Student: The target is an archaeal protein with a dinitrogenase iron-molybdenum cofactor biosynthesis domain: MRVKIAIPVKDNEGLESVISDVFSRAKYFFIGELEKERLVESSIIENEYTSLEYGAGPLVIKMLKDKGVKVVATREIGMGASSLLKSYGIKRIQASEGTTVKELIKLIQREL

The starting design is a 72-residue minibinder: DEEELSEEQIDEIMDALIDIVDEMIKKVKGENKKTMRKYLEKLKKAKEKKNRKAFKKLVGILIDIYEADQRQ

Computed backbone of the complex, before any changes:
């Protein structure tokens, strides 16, 4: 079974990208598709809502839901974002500062 | 921020937020659902009138009601 994941990241360095300190206003999102123990497909997209004055959280979460994302790894997030992720059935995994996408994929795979 | 967004992009964002609020209302119960429906009507009118300040305020109110409802 394939599981689509998202990780907010600071840069566009593929698997070496570092998790962003923020979720809704992260500069990029790593989008990956996991099948069992393998990363099958991935890309990094720019966050079009980074500078939005309001509504960035709901919009980012809606975008992730529409892409079929089932798991996100994040640093701290607001209560509103947490609630909306839960209502869309998106699992959230808390991550530590400085963690790379590569490390987070391993963590997510253990939780699947 | 706003200077980088076209009027068309802002309109699309407002439409997306209205859709998200509509989905939130489906998950809310009782009096909160009625209250959110009332505010959603005002939100749509604010978009129609291109009143960005009112739109922003209404989004905040709607999200606050949603968060409070989901905490219970």
């Amino acid at each position: 079974m394939r599981v689509k994941i998202a990780i907010p990241v600071k840069d566009n360095e593929g698997l070496e990208s570092v998790i962003s300190d923020v979720f809704s206003r992260a500069k990029y999102f790593f989008i990956g598709e996991l099948e069992k123990e393998r990363l099958v497909e991935s890309s990094i997209i720019e966050n079009e809502y980074t500078s939005l004055e309001y509504g960035a959280g709901p919009l980012v979460i809606k975008m992730l839901k529409d892409k079929g994302v089932k798991v996100v790894a994040t640093r701290e997030i607001g209560m509103g974002a947490s609630s909306l992720l839960k209502s869309y059935g998106i699992k959230r995994i808390q991550a530590s500062e400085g963690t790379t996408v590569k490390e987070l994929i391993k963590l997510i795979q253990r939780e699947l | 921020d706003e200077e980088e967004l076209s009027e068309e992009q802002i309109d699309e964002i407002m439409d997306a937020l209205i859709d998200i609020v509509d989905e939130m209302i489906k998950k809310v119960k009782g009096e909160n659902k009625k209250t959110m429906r009332k505010y959603l009507e005002k939100l749509k009118k604010a978009k129609e009138k291109k009143n960005r300040k009112a739109f922003k305020k209404l989004v905040g109110i709607l999200i606050d009601i949603y968060e409070a409802d989901q905490r219970q």

Where do they meet?

Tutor: The target presents a loop including L52, E53, Y54 and G55, a helical stretch with P58, L59 and K62, and another running from M79 to Y88. The binder lies across them with its first and third helices. The structures here are computed, and every effect on binding is a prediction drawn from them, not a measurement.

Student: What does the binder replacement L17I do?

Tutor: L17, in helix 1, rests against the target's Y54, G55 and L59. The mutant is strongly disfavored by the calculation and has no reliable bound arrangement. Isoleucine branches closer to the backbone than leucine, which may spoil the fit.

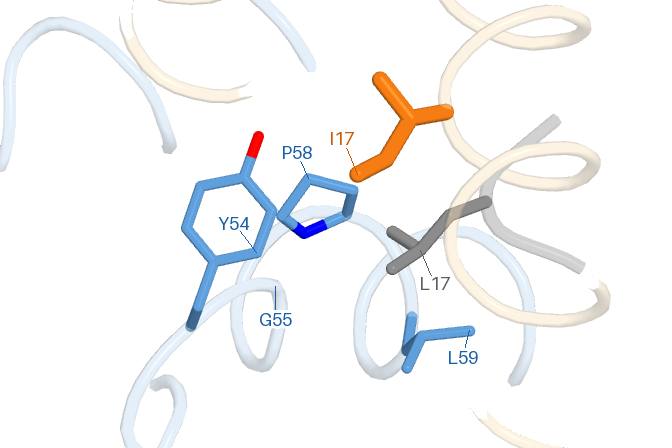
L17I near the target's Y54, G55, P58 and L59, with the old side chain gray, the new one orange and target residues blue. Here and below, any dashes link polar atoms that lie close in one sampled model; only those that persist from model to model count as bonds in the text.

Student: And K56R, in helix 3?

Tutor: K56 forms a salt bridge with the target's E53 and leans on Y54. Predicted affinity falls, and the binder's placement becomes uncertain. The charge is preserved, so arginine's broader tip may be the difficulty.

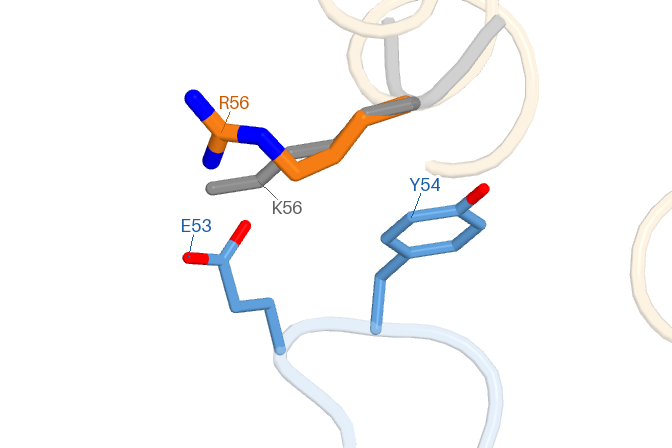
K56R beside the target's E53 and Y54.

Student: What about V59L, further along that helix?

Tutor: The binder's V59 also contacts the target's Y54. The predicted effect is neutral. Leucine keeps that contact, and the binder's E23 gains a hydrogen bond to the target's Y88 without evident benefit. The baseline, our best design so far, remains the starting sequence.

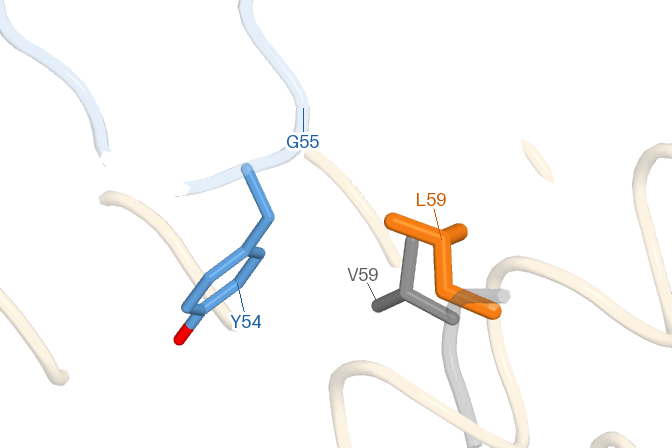
V59L with the target's Y54 and G55.

Student: How does E67I fare?

Tutor: E67, in helix 3, sits against the target's G80 and hydrogen bonds to its backbone. The modelled interaction gets weaker, with no dependable structure for the complex. Isoleucine cannot make that bond and may also fit poorly.

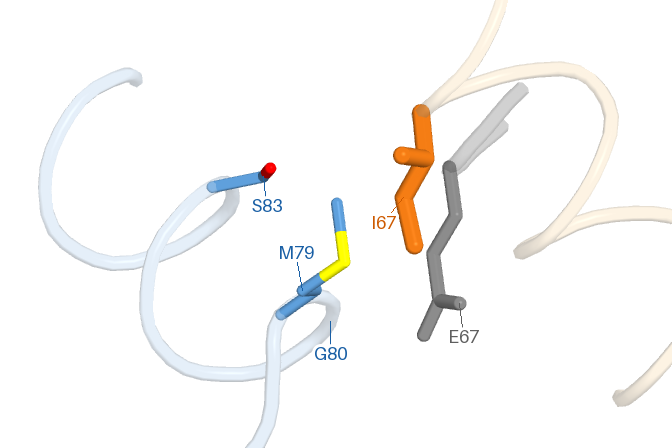
E67I near the target's M79, G80 and S83.

Student: Suppose we use L17V?

Tutor: This shortens the leucine lying against the target's Y54, G55 and L59. Predicted affinity falls sharply, and no clear binding mode emerges. Valine shares isoleucine's early branch and probably leaves space unfilled too.

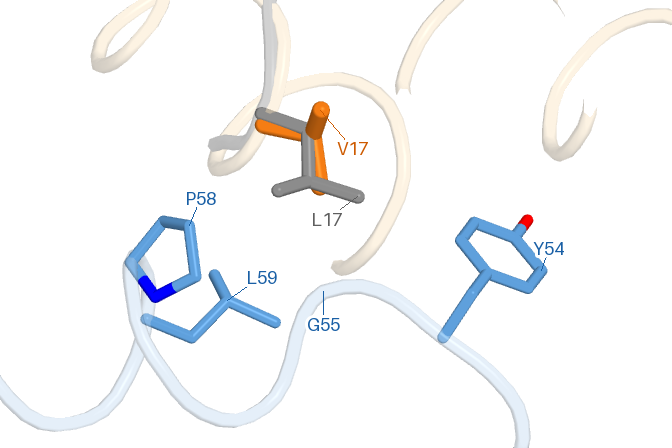
L17V, laid onto the baseline's pose, with the target's Y54, G55, P58 and L59.

Student: What happens with M14L?

Tutor: M14, in helix 1, only grazes the target's Y54. The predicted effect is strongly negative, and the complex cannot be modelled with confidence. So light a contact does not explain this; methionine might support the binder's own fold.

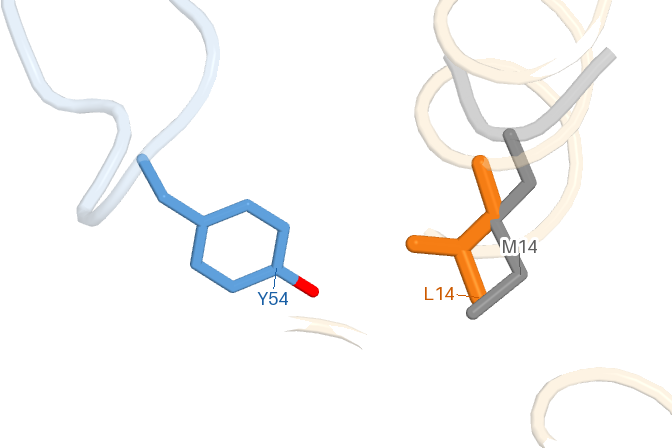
M14L next to the target's Y54.

Student: And E23A, in the same helix?

Tutor: E23 has only marginal contact with the target's Y88. Alanine is expected to reduce affinity greatly, and the binder finds no settled position. The starting contacts give little explanation, though a polar group may be needed here.

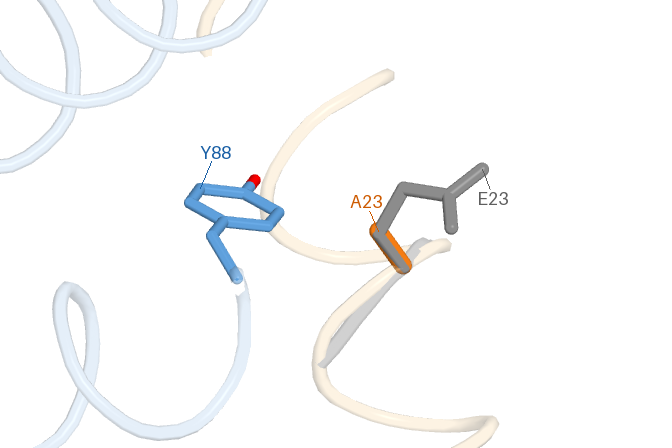
E23A, laid onto the baseline's pose, with the target's Y88.

Student: What does an aromatic ring do, as in L17F?

Tutor: It replaces the leucine nestled among the target's Y54, G55 and L59. The modelled interaction gets much weaker, again without a trustworthy arrangement. Smaller, larger and differently branched side chains all fare badly, suggesting a space closely matched to leucine.

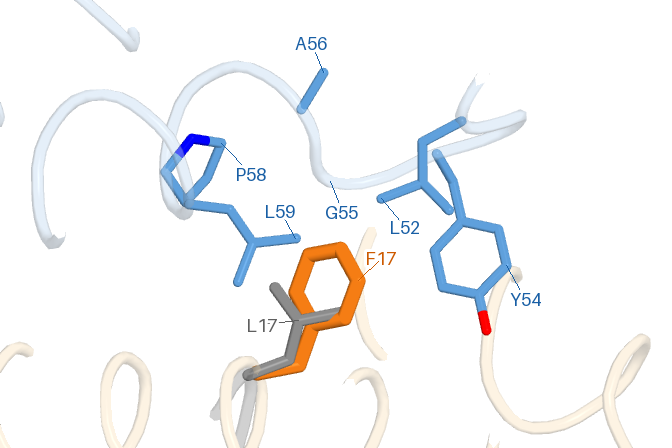
L17F, laid onto the baseline's pose, among the target's L52, Y54, G55, A56, P58 and L59.

Student: How about I63S?

Tutor: I63, in helix 3, brushes the target's P58. Predicted affinity stays about level. Serine makes no consistent contact with the target, so that light touch seems dispensable. The baseline is unchanged.

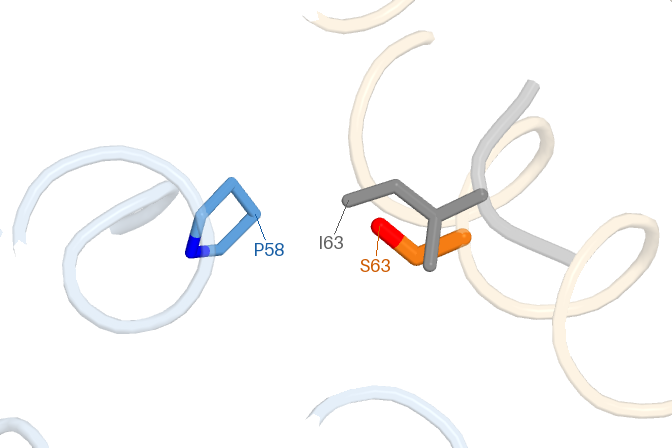
I63S near the target's P58.

Student: And M24F?

Tutor: M24, in helix 1, lies against the target's L84. The calculation heavily disfavors this mutant and cannot place it reliably. A rigid ring may be unable to follow a surface that flexible methionine adapts to.

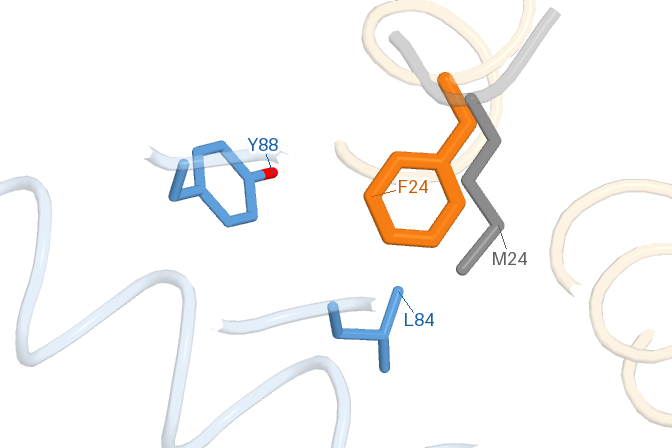
M24F with the target's L84 and Y88.

Student: What comes of Y66F?

Tutor: Y66, in helix 3, skims the target's S83, L84 and S87. Predicted affinity rises, making this the new baseline. F66 settles against S83 and L84, perhaps because the ring no longer has a hydroxyl to accommodate. In helix 1, E23 gains a salt bridge with the target's K62 and a hydrogen bond to Y88, while K27 hydrogen bonds to the backbone of the target's S87.

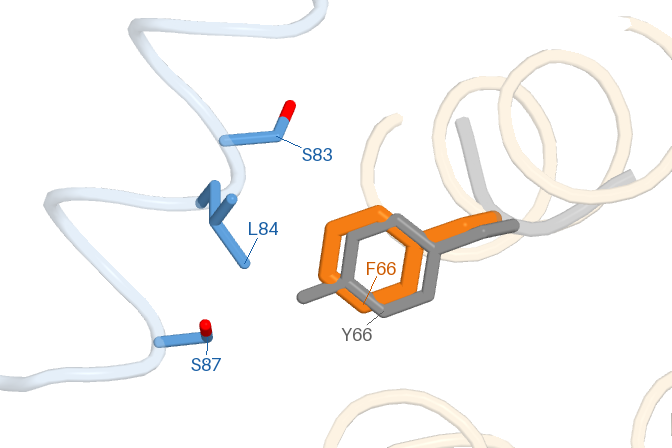
Y66F against the target's S83, L84 and S87.

Student: On that baseline, what does E23W do?

Tutor: E23 now pairs with the target's K62 and both touches and hydrogen bonds to Y88. The predicted effect is very negative, with no convincing bound structure. Like alanine, tryptophan lacks the carboxylate those polar contacts probably depend on.

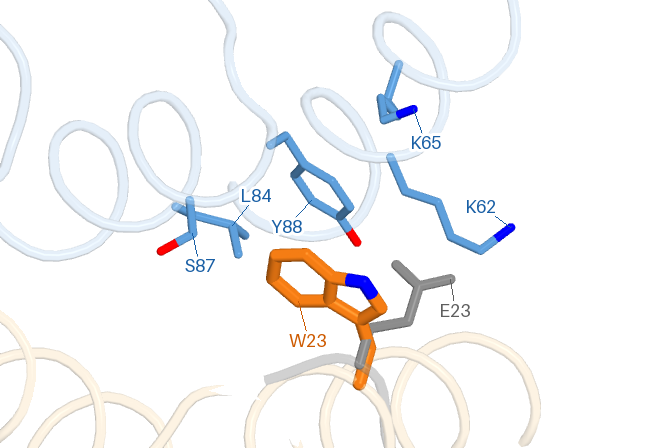
E23W among the target's K62, K65, L84, S87 and Y88.

Student: And E23D?

Tutor: This shortens the same partner of the target's K62 and Y88 by one carbon. It is expected to enhance affinity and is carried forward. D23 keeps the salt bridge, hydrogen bond and ring contact, while the binder's I63 loses touch with the target's P58. The contacts do not explain the gain, but a shorter side chain may give up less freedom on binding.

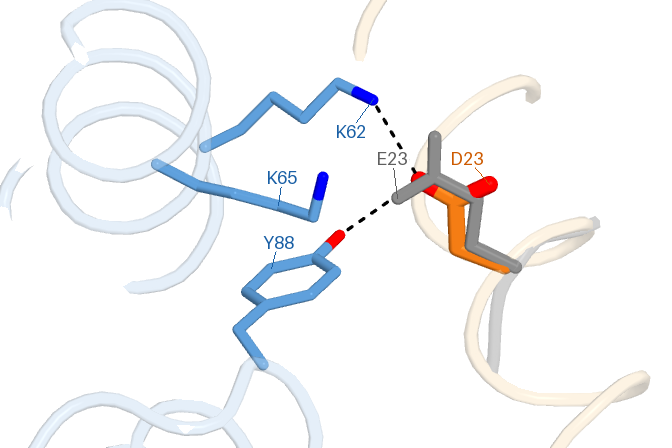
E23D with the target's K62, K65 and Y88.

Student: What about F55H?

Tutor: F55, in helix 3, rests on the target's Y54. The modelled interaction gets much stronger, and H55 joins the baseline. Histidine preserves the contact and adds a hydrogen bond to Y54, so a ring with polar atoms seems to suit this tyrosine. The binder's E2 also gains a hydrogen bond to the backbone of the target's E53, though this brings two negative charges close.

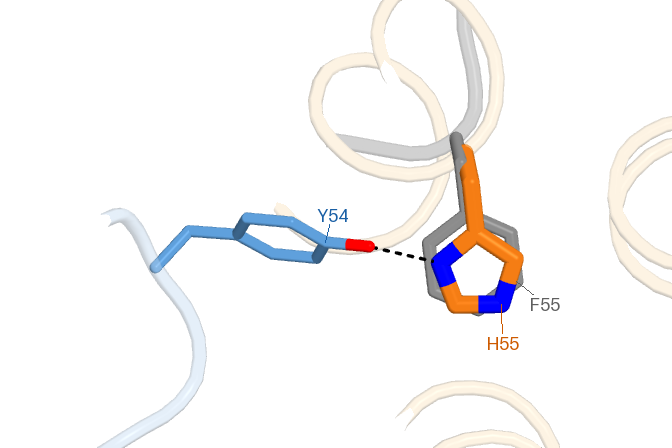
F55H beside the target's Y54.

Student: How does L17I behave in this background?

Tutor: Here L17 contacts the target's Y54, G55, P58 and L59. Predicted affinity falls steeply. I17 still reaches Y54 and L59 but loses G55 and P58, and the binder's E2 comes away from the target's E53. This supports the idea that leucine's shape matters.

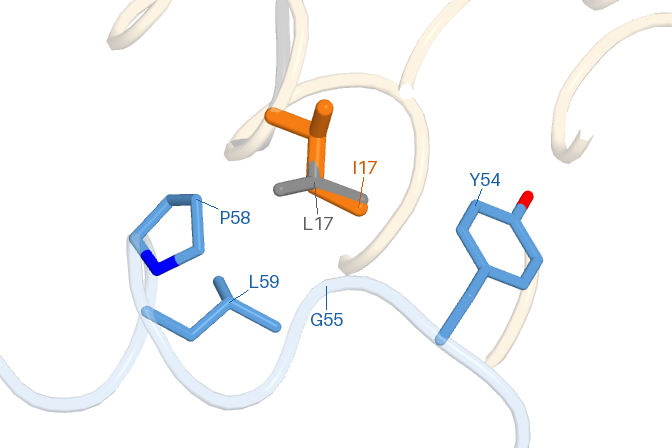
L17I with the target's Y54, G55, P58 and L59.

Student: And M24F in this background?

Tutor: M24 still lies against the target's L84. The replacement is expected to reduce affinity substantially. F24 keeps the L84 contact, but the link from the binder's E2 to the target's E53 disappears. The ring may shift the whole binder, although the local contacts reveal no cause.

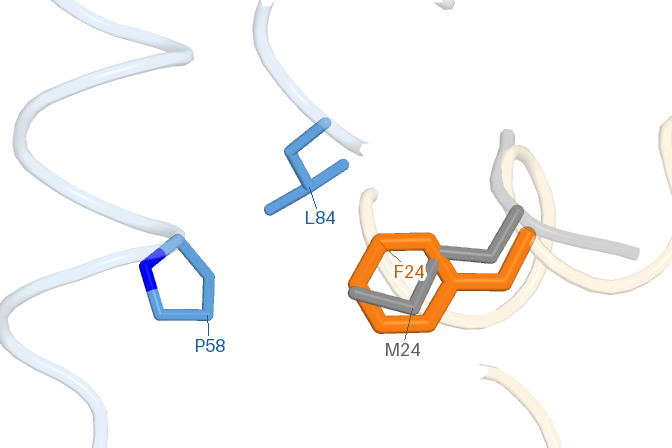
M24F near the target's P58 and L84.

Student: What does E67N do?

Tutor: In this baseline E67 rests against the target's M79 and G80. The mutant is strongly disfavored by the calculation. N67 makes only glancing contact with M79, G80 and S83, so poorer coverage of this patch is a plausible cause. A hydrogen bond gained from the binder's K27 to the target's S87 backbone does not compensate.

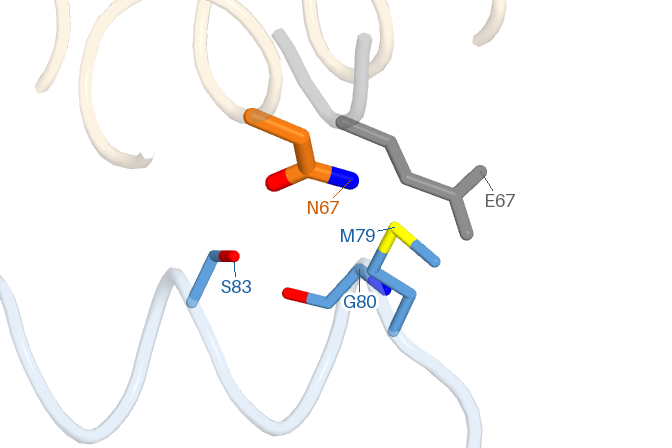
E67N near the target's M79, G80 and S83.

Student: What if L5Y and K27S come together?

Tutor: L5, in the binder's opening loop, just reaches the target's L52, and K27, in helix 1, leans on the target's S87. The predicted effect is positive, and both enter the baseline. Y5 lies against the target's S51 and L52 and hydrogen bonds to the backbones of E48 and S51, while S27 retains only faint contact with S87. The binder's E4 gains a hydrogen bond to the target's S51, and its R52 touches and hydrogen bonds to Y54. Better anchoring of the loop could explain the gain, but neither replacement can be credited alone.

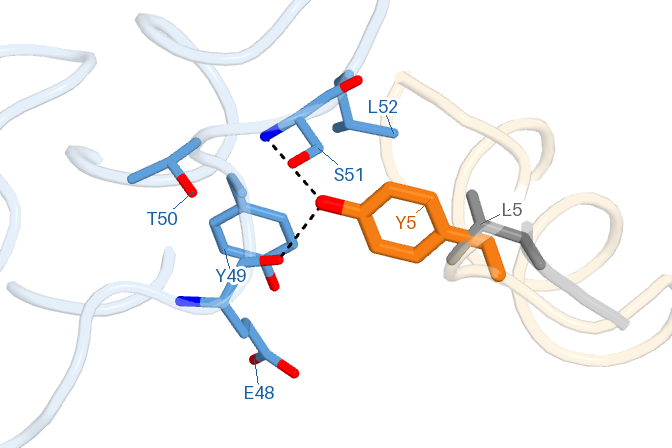
L5Y along the target's E48, Y49, T50, S51 and L52.

Student: And E67T?

Tutor: E67 here touches the target's G80 and hydrogen bonds to its backbone. Predicted affinity is essentially unchanged, so the baseline keeps glutamate. T67 lacks the bond but sits against M79 and G80, and the binder's F66 gains contact with the target's S87. Close fit may therefore matter more than charge here, although isoleucine, asparagine and threonine each appear in a different background.

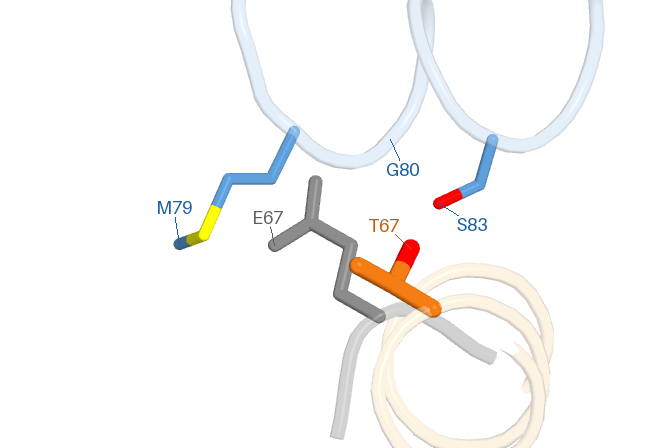
E67T with the target's M79, G80 and S83.

Student: Which design comes out best overall?

Tutor: The one carrying L5Y, E23D, K27S, F55H and Y66F. Its modelled interface is confident, and its predicted affinity is far above that of the start. Its sequence is: DEEEYSEEQIDEIMDALIDIVDDMIKSVKGENKKTMRKYLEKLKKAKEKKNRKAHKKLVGILIDIFEADQRQ

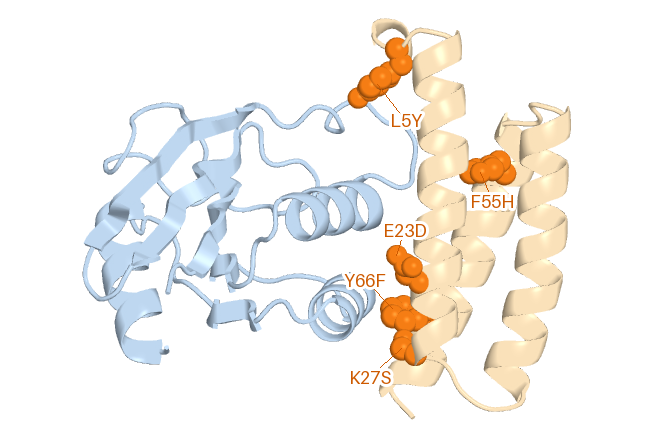
The final complex, with the target pale blue, the binder pale orange and side chains that differ from the start as orange spheres.

Student: So what does this target want from a binder?

Tutor: The predictions favor a closely fitted hydrophobic center. Leucine at binder position 17 meets the target's Y54, G55 and L59, and methionine at 24 meets L84. I13 and I20 extend that surface, though their importance is untested. Phenylalanine is preferred to tyrosine at 66, against the target's S83 and L84.

Around that center, the predictions favor well-placed polar groups: an acid at 23, preferably aspartate, for the target's K62 and Y88; histidine at 55 for Y54; and lysine at 56 for E53. Glutamate or threonine serves at 67, beside the target's G80. Tyrosine at 5, reaching the target's loop backbone, is favored together with serine at 27. There is some latitude at 59 and 63, which tolerate leucine and serine respectively.

The calculations argue against isoleucine, valine or phenylalanine at 17, phenylalanine at 24, alanine or tryptophan at 23, leucine at 14, arginine at 56, and isoleucine or asparagine at 67. Several of these look conservative, so matching a side chain's general chemistry seems insufficient unless its shape fits too.